The target is the small ribosomal subunit protein uS17c from Fungi incertae sedis, or possibly one domain of it. The site lies mostly on its strands, where a nonpolar surface is flanked by charged side chains.

Target sequence: MRQNLVGMVVSTAMQKTVKVKVPRLKVHKLTQKEMLSHKNYLAHDESGSCILGDIVRIQACRPLSKKKHFSVAEVMKKARTYTDPETGKILQ

Starting nanobody: DVQLQESGGGSVQAGGSLTLSCTASGLLIRYAVMGWYRQAPGKERELIATISTLGRPKYKDSVQGRFIITRDNTGDNTKSTVTLQMNRLKPEDTAVYYCNTRSLMTGEETWGQGTRVTVSS

Here is the predicted structure of the unmutated complex.
Amino acid sequence: MRQNLVGMVVSTAMQKTVKVKVPRLKVHKLTQKEMLSHKNYLAHDESGSCILGDIVRIQACRPLSKKKHFSVAEVMKKARTYTDPETGKILQ
Amino acid sequence: DVQLQESGGGSVQAGGSLTLSCTASGLLIRYAVMGWYRQAPGKERELIATISTLGRPKYKDSVQGRFIITRDNTGDNTKSTVTLQMNRLKPEDTAVYYCNTRSLMTGEETWGQGTRVTVSS
Repeated sequence: MRQNLVGMVVSTAMQKTVKVKVPRLKVHKLTQKEMLSHKNYLAHDESGSCILGDIVRIQACRPLSKKKHFSVAEVMKKARTYTDPETGKILQ
Repeated sequence: DVQLQESGGGSVQAGGSLTLSCTASGLLIRYAVMGWYRQAPGKERELIATISTLGRPKYKDSVQGRFIITRDNTGDNTKSTVTLQMNRLKPEDTAVYYCNTRSLMTGEETWGQGTRVTVSS
């Protein structure tokens, strides 16, 4: 079974590649305190349709590059956008 | 989208107790700050208690020591239940109480429908 992770798109600057911020809870070994942290993953975005703020499921795949071992499997929630009523331009 | 189910409101005499409950369901809800607001007639909505993603509570001074907020998260990160135990209720606690979530990932807020609490003298 391939690993699945859910996170938020935080960069679309690379061609057909998104950076996805995946939240993690860490437990400090000595104190047993829960700590909220994040890990960023590169994921292949074949359609190129992901935008900043999209919540996506990324799935492990064969390595596409040294650091790209995931692909976007599903856009679970689209980021909010709005359309400028004067120009029709989509803004984020 | 986040769905909120609130329960537990009603009427009580001064000095009594009520427990409010709010179950939030949604993507990555485990990573949202949750809290309770209230709005008395003719007044602005006010924040009374929050609970962090890590379970750390904060209270408005007027409810500190009387209200207890707790949070129970499920292991699948899609449900969180927040409970507000309200003790030693006063007539000035009469208000509509609203559950709120705010995602740390997106900044989006979601509000419950509101639960009326009436405290009689």

Numbering is sequential along each chain, not by an antibody scheme. All structures and outcomes come from comparing predicted interfaces, so nothing here is measured.

Initially, the binder's CDR1 rests on target V6, P23, L25, L36 and M76, CDR2 on E34 and M35, and CDR3 on M8, P23 and I55. Binder R30 pairs with target E34, and binder D1 and E108 with target K77.

The first trial is L27M/R30K/Y31F/L54M, and the modelled interface deteriorates. These CDR1 and CDR2 replacements look conservative, but they alter the side chains meeting target M76, L25, E34 and L36 all at once. No reliable pose emerges to show which matters.

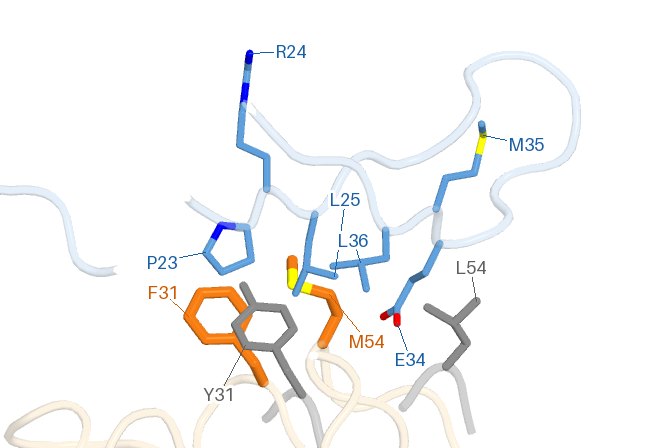
Y31F and L54M near target P23, L25, E34 and L36, with old side chains gray, new ones orange and the target blue. Throughout, dashed lines are the polar contacts of just the one model drawn; the text follows the consensus of the predictions, so the two can differ.

T106A/E108Y, in CDR3, is expected to hurt. T106 lay against target I55, and E108 formed a salt bridge with target K77 that tyrosine cannot make. The variant's own contacts are uncertain.

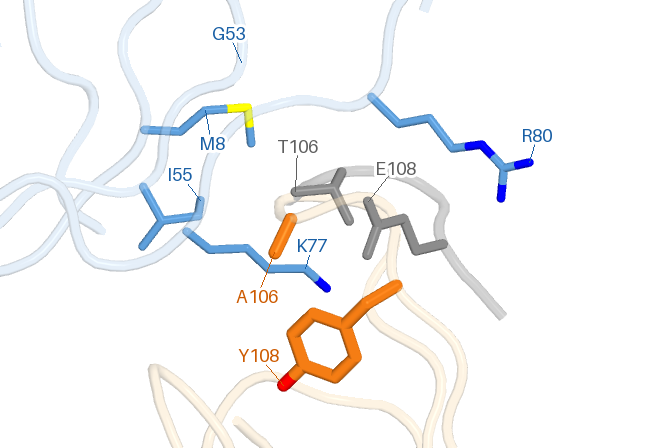
T106A and E108Y with target I55, K77 and R80.

With L27E/T106D the modelled interface improves, and both replacements enter the parent sequence. D106 trades threonine's contact with target I55 for a salt bridge to K77. E27 keeps the packing on target M76, though it sits near the like charge of E74. The pose also shifts: binder L28 moves from V6 to I55 and M76, Y31 reaches V6, and R30 leaves L25 and E34. Either the new charge pair or the repacking could account for the gain.

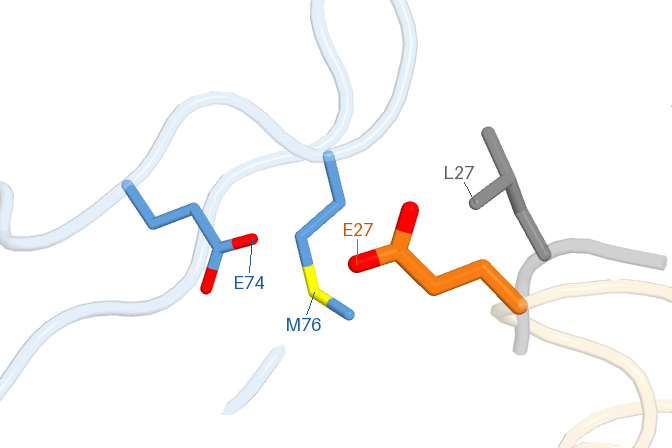
L27E near target E74 and M76, with the old binder laid onto the new pose.

L28V/T53I/M105F is expected to help, and all three are carried forward. In CDR3, F105 keeps methionine's contacts with target V6, G7, P23 and I55 and adds M8, as suits a broad ring on a nonpolar patch. In CDR2, I53 packs against target L25, which threonine only grazed. The smaller V28 holds target M76 and K77 but loses I55. Elsewhere, binder D1 pairs with R80, the L104 backbone bonds to H38, and E27 moves from beside E74 to K77, while D106 gives up its salt bridge.

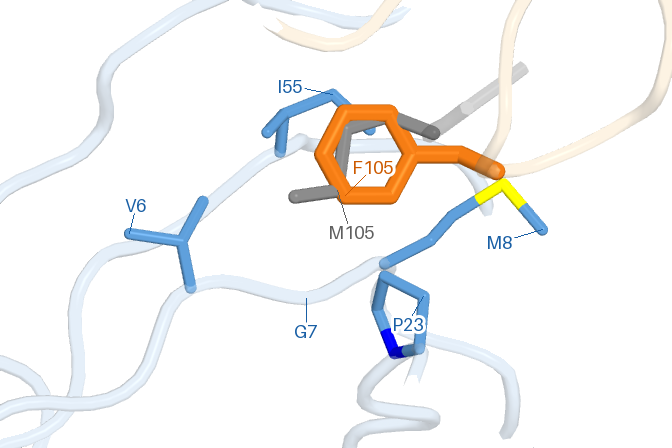
M105F against target V6, G7, M8, P23 and I55.

The modelled interface improves with A32Y/V33D/L54R/P57T, which becomes the parent sequence. R54 still lies along target L25, as leucine did, but its polar tip adds a hydrogen bond to that residue's backbone. Y32 only brushes target K77, and positions 33 and 57 make no lasting contact before or after. Binder D1 gains packing on R80 and L104 on L25, and the F105 backbone bonds to K21. Arginine is the most visible contributor, though it is not tested alone.

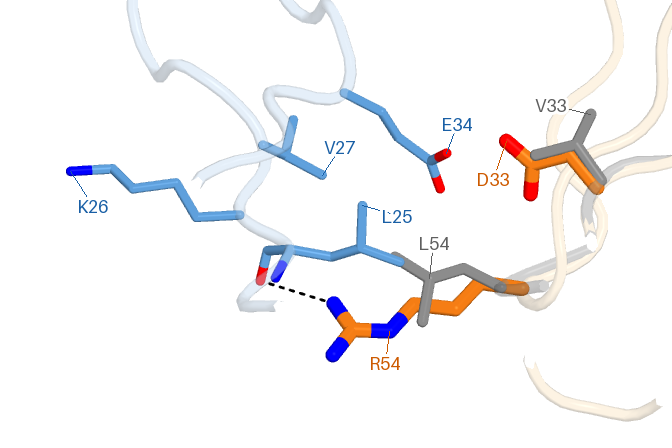
L54R and V33D with target L25, K26, V27 and E34.

Y32W/S52N/F105M/D106P is expected to hurt badly, and the binder finds no dependable placement. The replacements affect S52's hydrogen bond to target E34, F105's nonpolar patch and D106's contact with M8, while position 32 was peripheral. Proline may also strain the loop beside F105's backbone bonds to target K21 and H38.

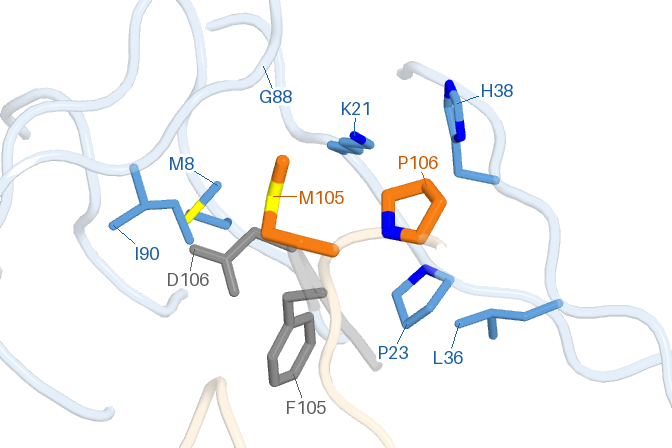
F105M and D106P with target M8, K21, P23 and H38.

Under F105L/D106N, the modelled interface deteriorates sharply. N106 touches target M8 as aspartate did. L105 keeps V6, G7, P23 and I55 but loses M8 and both backbone bonds, suggesting that the ring helps seat the loop. Binder Y32 and E108 gain polar contacts with K77, but E27 and V28 lose their packing there.

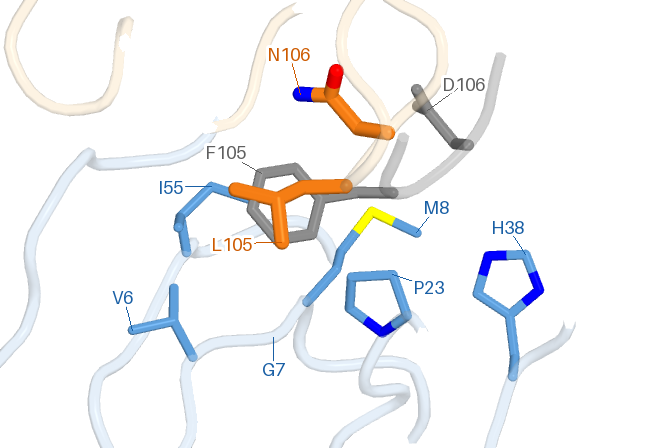
F105L and D106N with target V6, G7, M8, P23, H38 and I55.

A large setback is also predicted for R54F/D106T. F54 packs on target R24 and L25 but cannot donate arginine's hydrogen bond, and T106 scarcely reaches M8. Binder S52 loses its bond to E34 and I53 its contact with L25, so the disturbance seems to spread along CDR2.

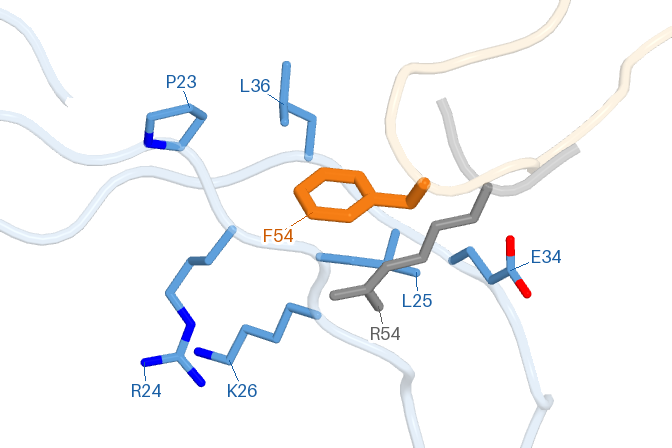
R54F near target R24, L25 and E34.

R30K/R56Y/L104E/D106G leaves the modelled interface much worse, with no settled pose. R30 hardly touched target M76, but R56 packed on V27 and formed a salt bridge with E34, which tyrosine cannot replace. E104 puts a charge where leucine met target P23, L25 and L36, and glycine removes the side chain that lay on M8. Any of these could contribute.

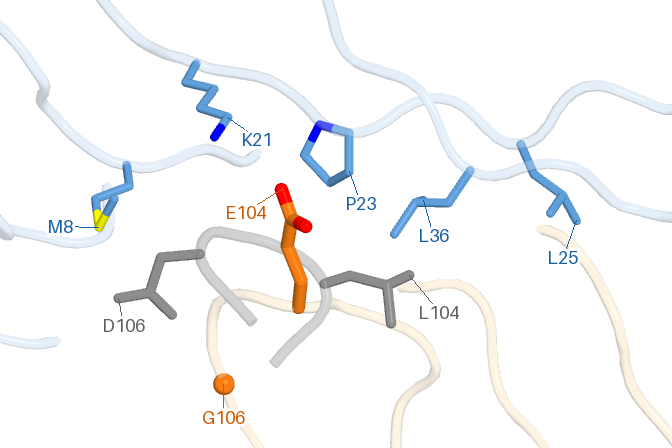
L104E and D106G with target M8, P23, L25 and L36.

Next comes Y32Q/S52H/L104M/F105V, expected to hurt greatly. The new pose is uncertain, but valine is probably too small to span F105's patch, and histidine is bulky for the spot where serine bonded to target E34. The effects at 32 and 104 cannot be separated from these.

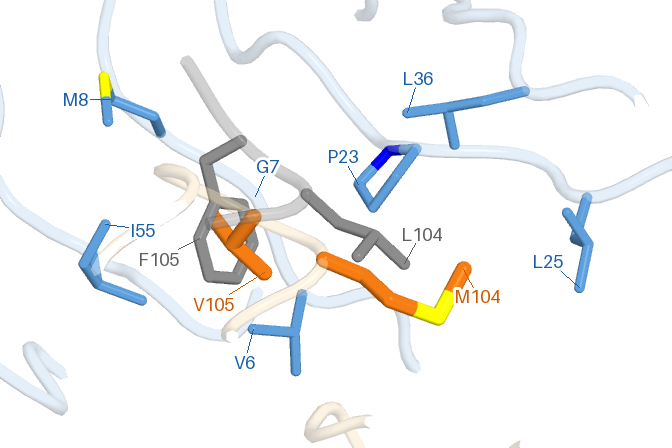
F105V and L104M with target V6, M8, P23, L25, L36 and I55.

With S52T/R54F/L104M, the modelled interface deteriorates markedly. T52 keeps a hydroxyl yet loses the bond to target E34. F54 spreads over R24, L25 and L36 without arginine's bond to the L25 backbone. M104 retains only L36, giving up P23, L25 and its backbone bond to H38, and binder F105 loses its H38 bond too. Similar chemistry seems not to guarantee a similar fit.

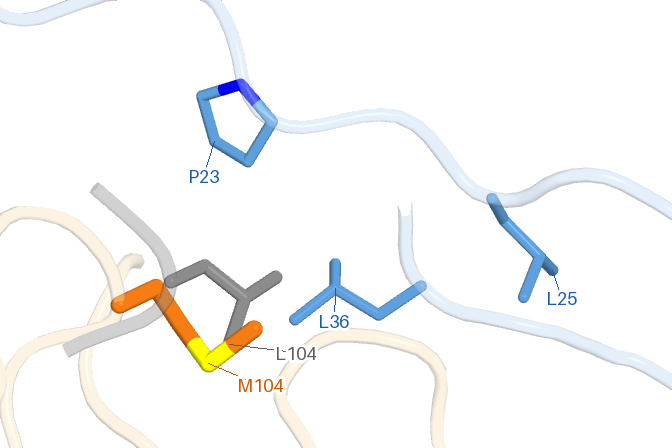
L104M with target P23, L25 and L36.

Y31L/F105Q is expected to do substantial harm. Both original rings packed on target V6, and glutamine brings a polar amide to the nonpolar patch under position 105. Lost packing is plausible, although the variant cannot be placed with confidence.

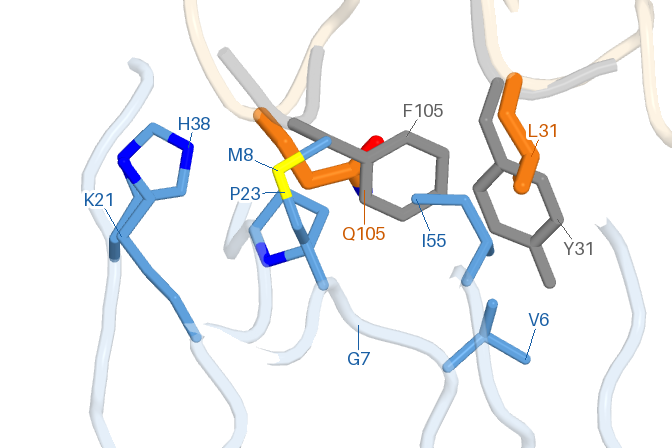
F105Q and Y31L near target V6, M8, P23 and I55, with the variant laid onto the earlier design's pose.

For R54Q/F105I, the modelled interface again deteriorates steeply. Q54 stays on target L25, but this shorter side chain misses the backbone bond. I105 covers G7, M8, P23 and I55 while losing V6 and the backbone bonds to K21 and H38. As with leucine, nonpolar character alone appears insufficient.

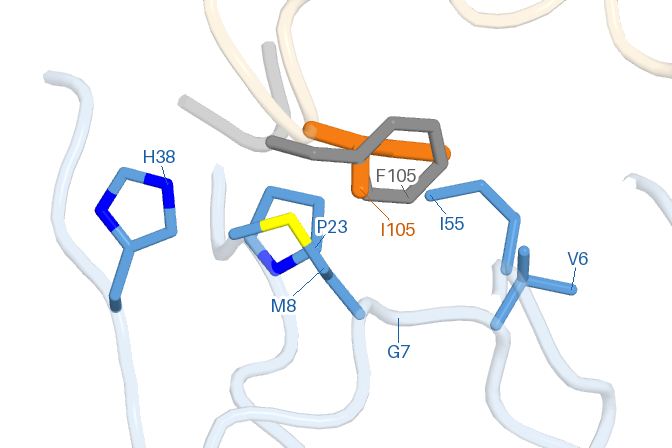
F105I with target V6, G7, M8, P23, H38 and I55.

Y32P/E108Q is expected to hurt severely and yields no trustworthy pose. Glutamine removes the charge behind E108's salt bridge, which in the parent sequence is to target R80. Y32 made little contact, so any harm from proline would more likely come through the shape of CDR1.

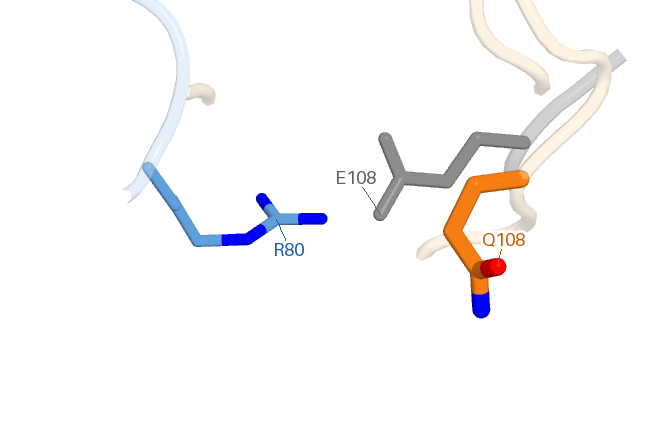
E108Q beside target R80, with the variant laid onto the earlier design's pose.

The pair E27Q/R54F makes the modelled interface far poorer. Q27 keeps its packing on target K77 and even adds a hydrogen bond to the M76 backbone. F54, however, stays on L25 without arginine's bond, while binder L104 loses L25 and V28 loses I55, which it touches in the parent sequence.

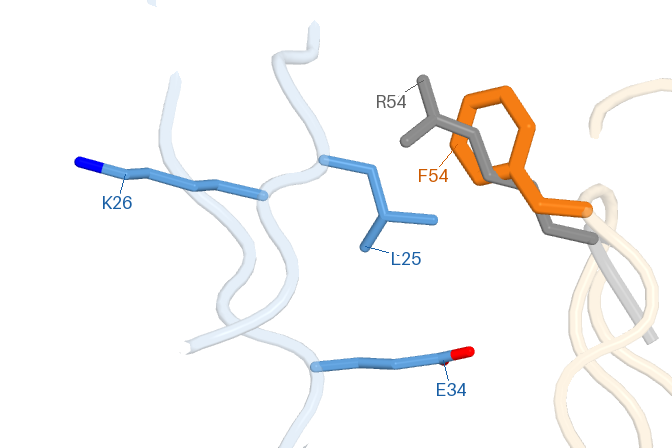
R54F near target L25, K26 and E34.

R54H/L104R is expected to hurt considerably. Both new side chains engage target E34, H54 by a hydrogen bond and R104 by a salt bridge. In exchange, position 54 loses its bond to the L25 backbone, position 104 leaves L25 and L36, and binder I53 comes off L25. The added polar contacts apparently do not repay those losses.

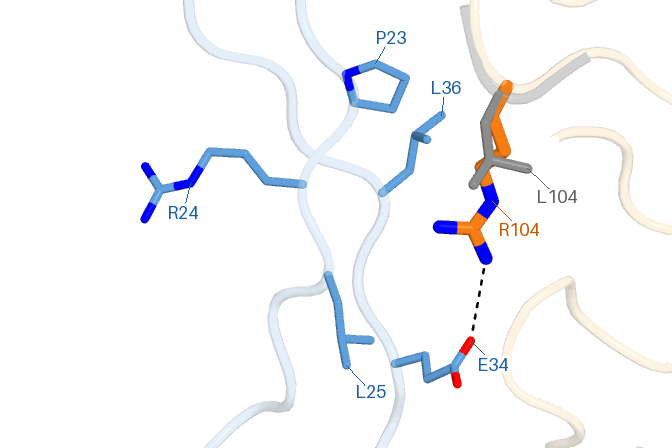
L104R with target P23, L25, E34 and L36.

With R54W/R56V, the modelled interface deteriorates heavily. W54 covers target P23, R24, L25 and L36 but lacks the backbone bond. V56 packs on L25 and E34, giving up V27 and the salt bridge, and binder S52 also loses its bond to E34. Broader packing does not seem to replace this polar network.

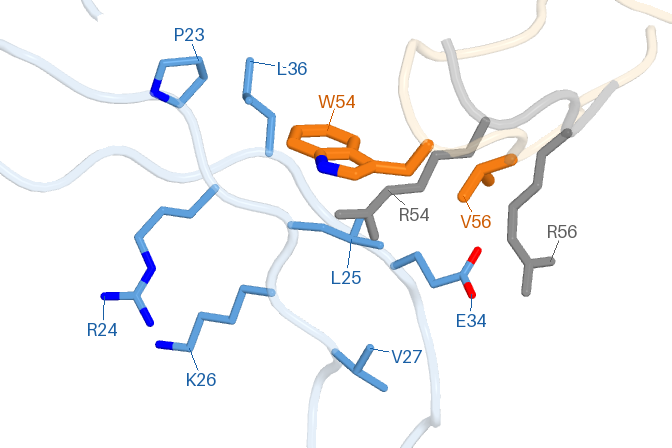
R54W and R56V with target P23, L25, V27, E34 and L36.

The best design comes from the fifth trial and carries L27E/L28V/A32Y/V33D/T53I/L54R/P57T/M105F/T106D. Its interface is confidently predicted and far better in the model than the starting one.

Final nanobody: DVQLQESGGGSVQAGGSLTLSCTASGEVIRYYDMGWYRQAPGKERELIATISIRGRTKYKDSVQGRFIITRDNTGDNTKSTVTLQMNRLKPEDTAVYYCNTRSLFDGEETWGQGTRVTVSS

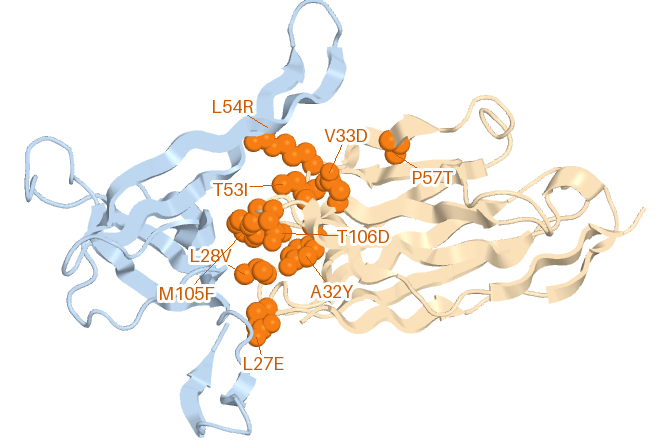
The whole final complex, with the target pale blue, the binder pale orange and side chains that differ from the start as orange spheres.

The predictions favor a nonpolar CDR3 center: phenylalanine at binder position 105 over target V6, G7, M8, P23 and I55, and leucine at 104 against P23, L25 and L36, with the loop's backbone bonded to K21 and H38. In CDR2 they favor isoleucine at 53 on target L25, arginine at 54 bonding to the L25 backbone, and a small serine at 52 and an arginine at 56 holding E34. At the edges, binder Y31 covers V6, E27 and V28 lie against K77, and the acidic D1 and E108 pair with R80.

They disfavor smaller or polar residues at 105, charge at 104, rings or a shorter side chain at 54, and loss of the charge pairs with target E34 and R80. Because every trial changes several residues together, these preferences are inferred from combinations, with positions 54 and 105 the most consistently supported.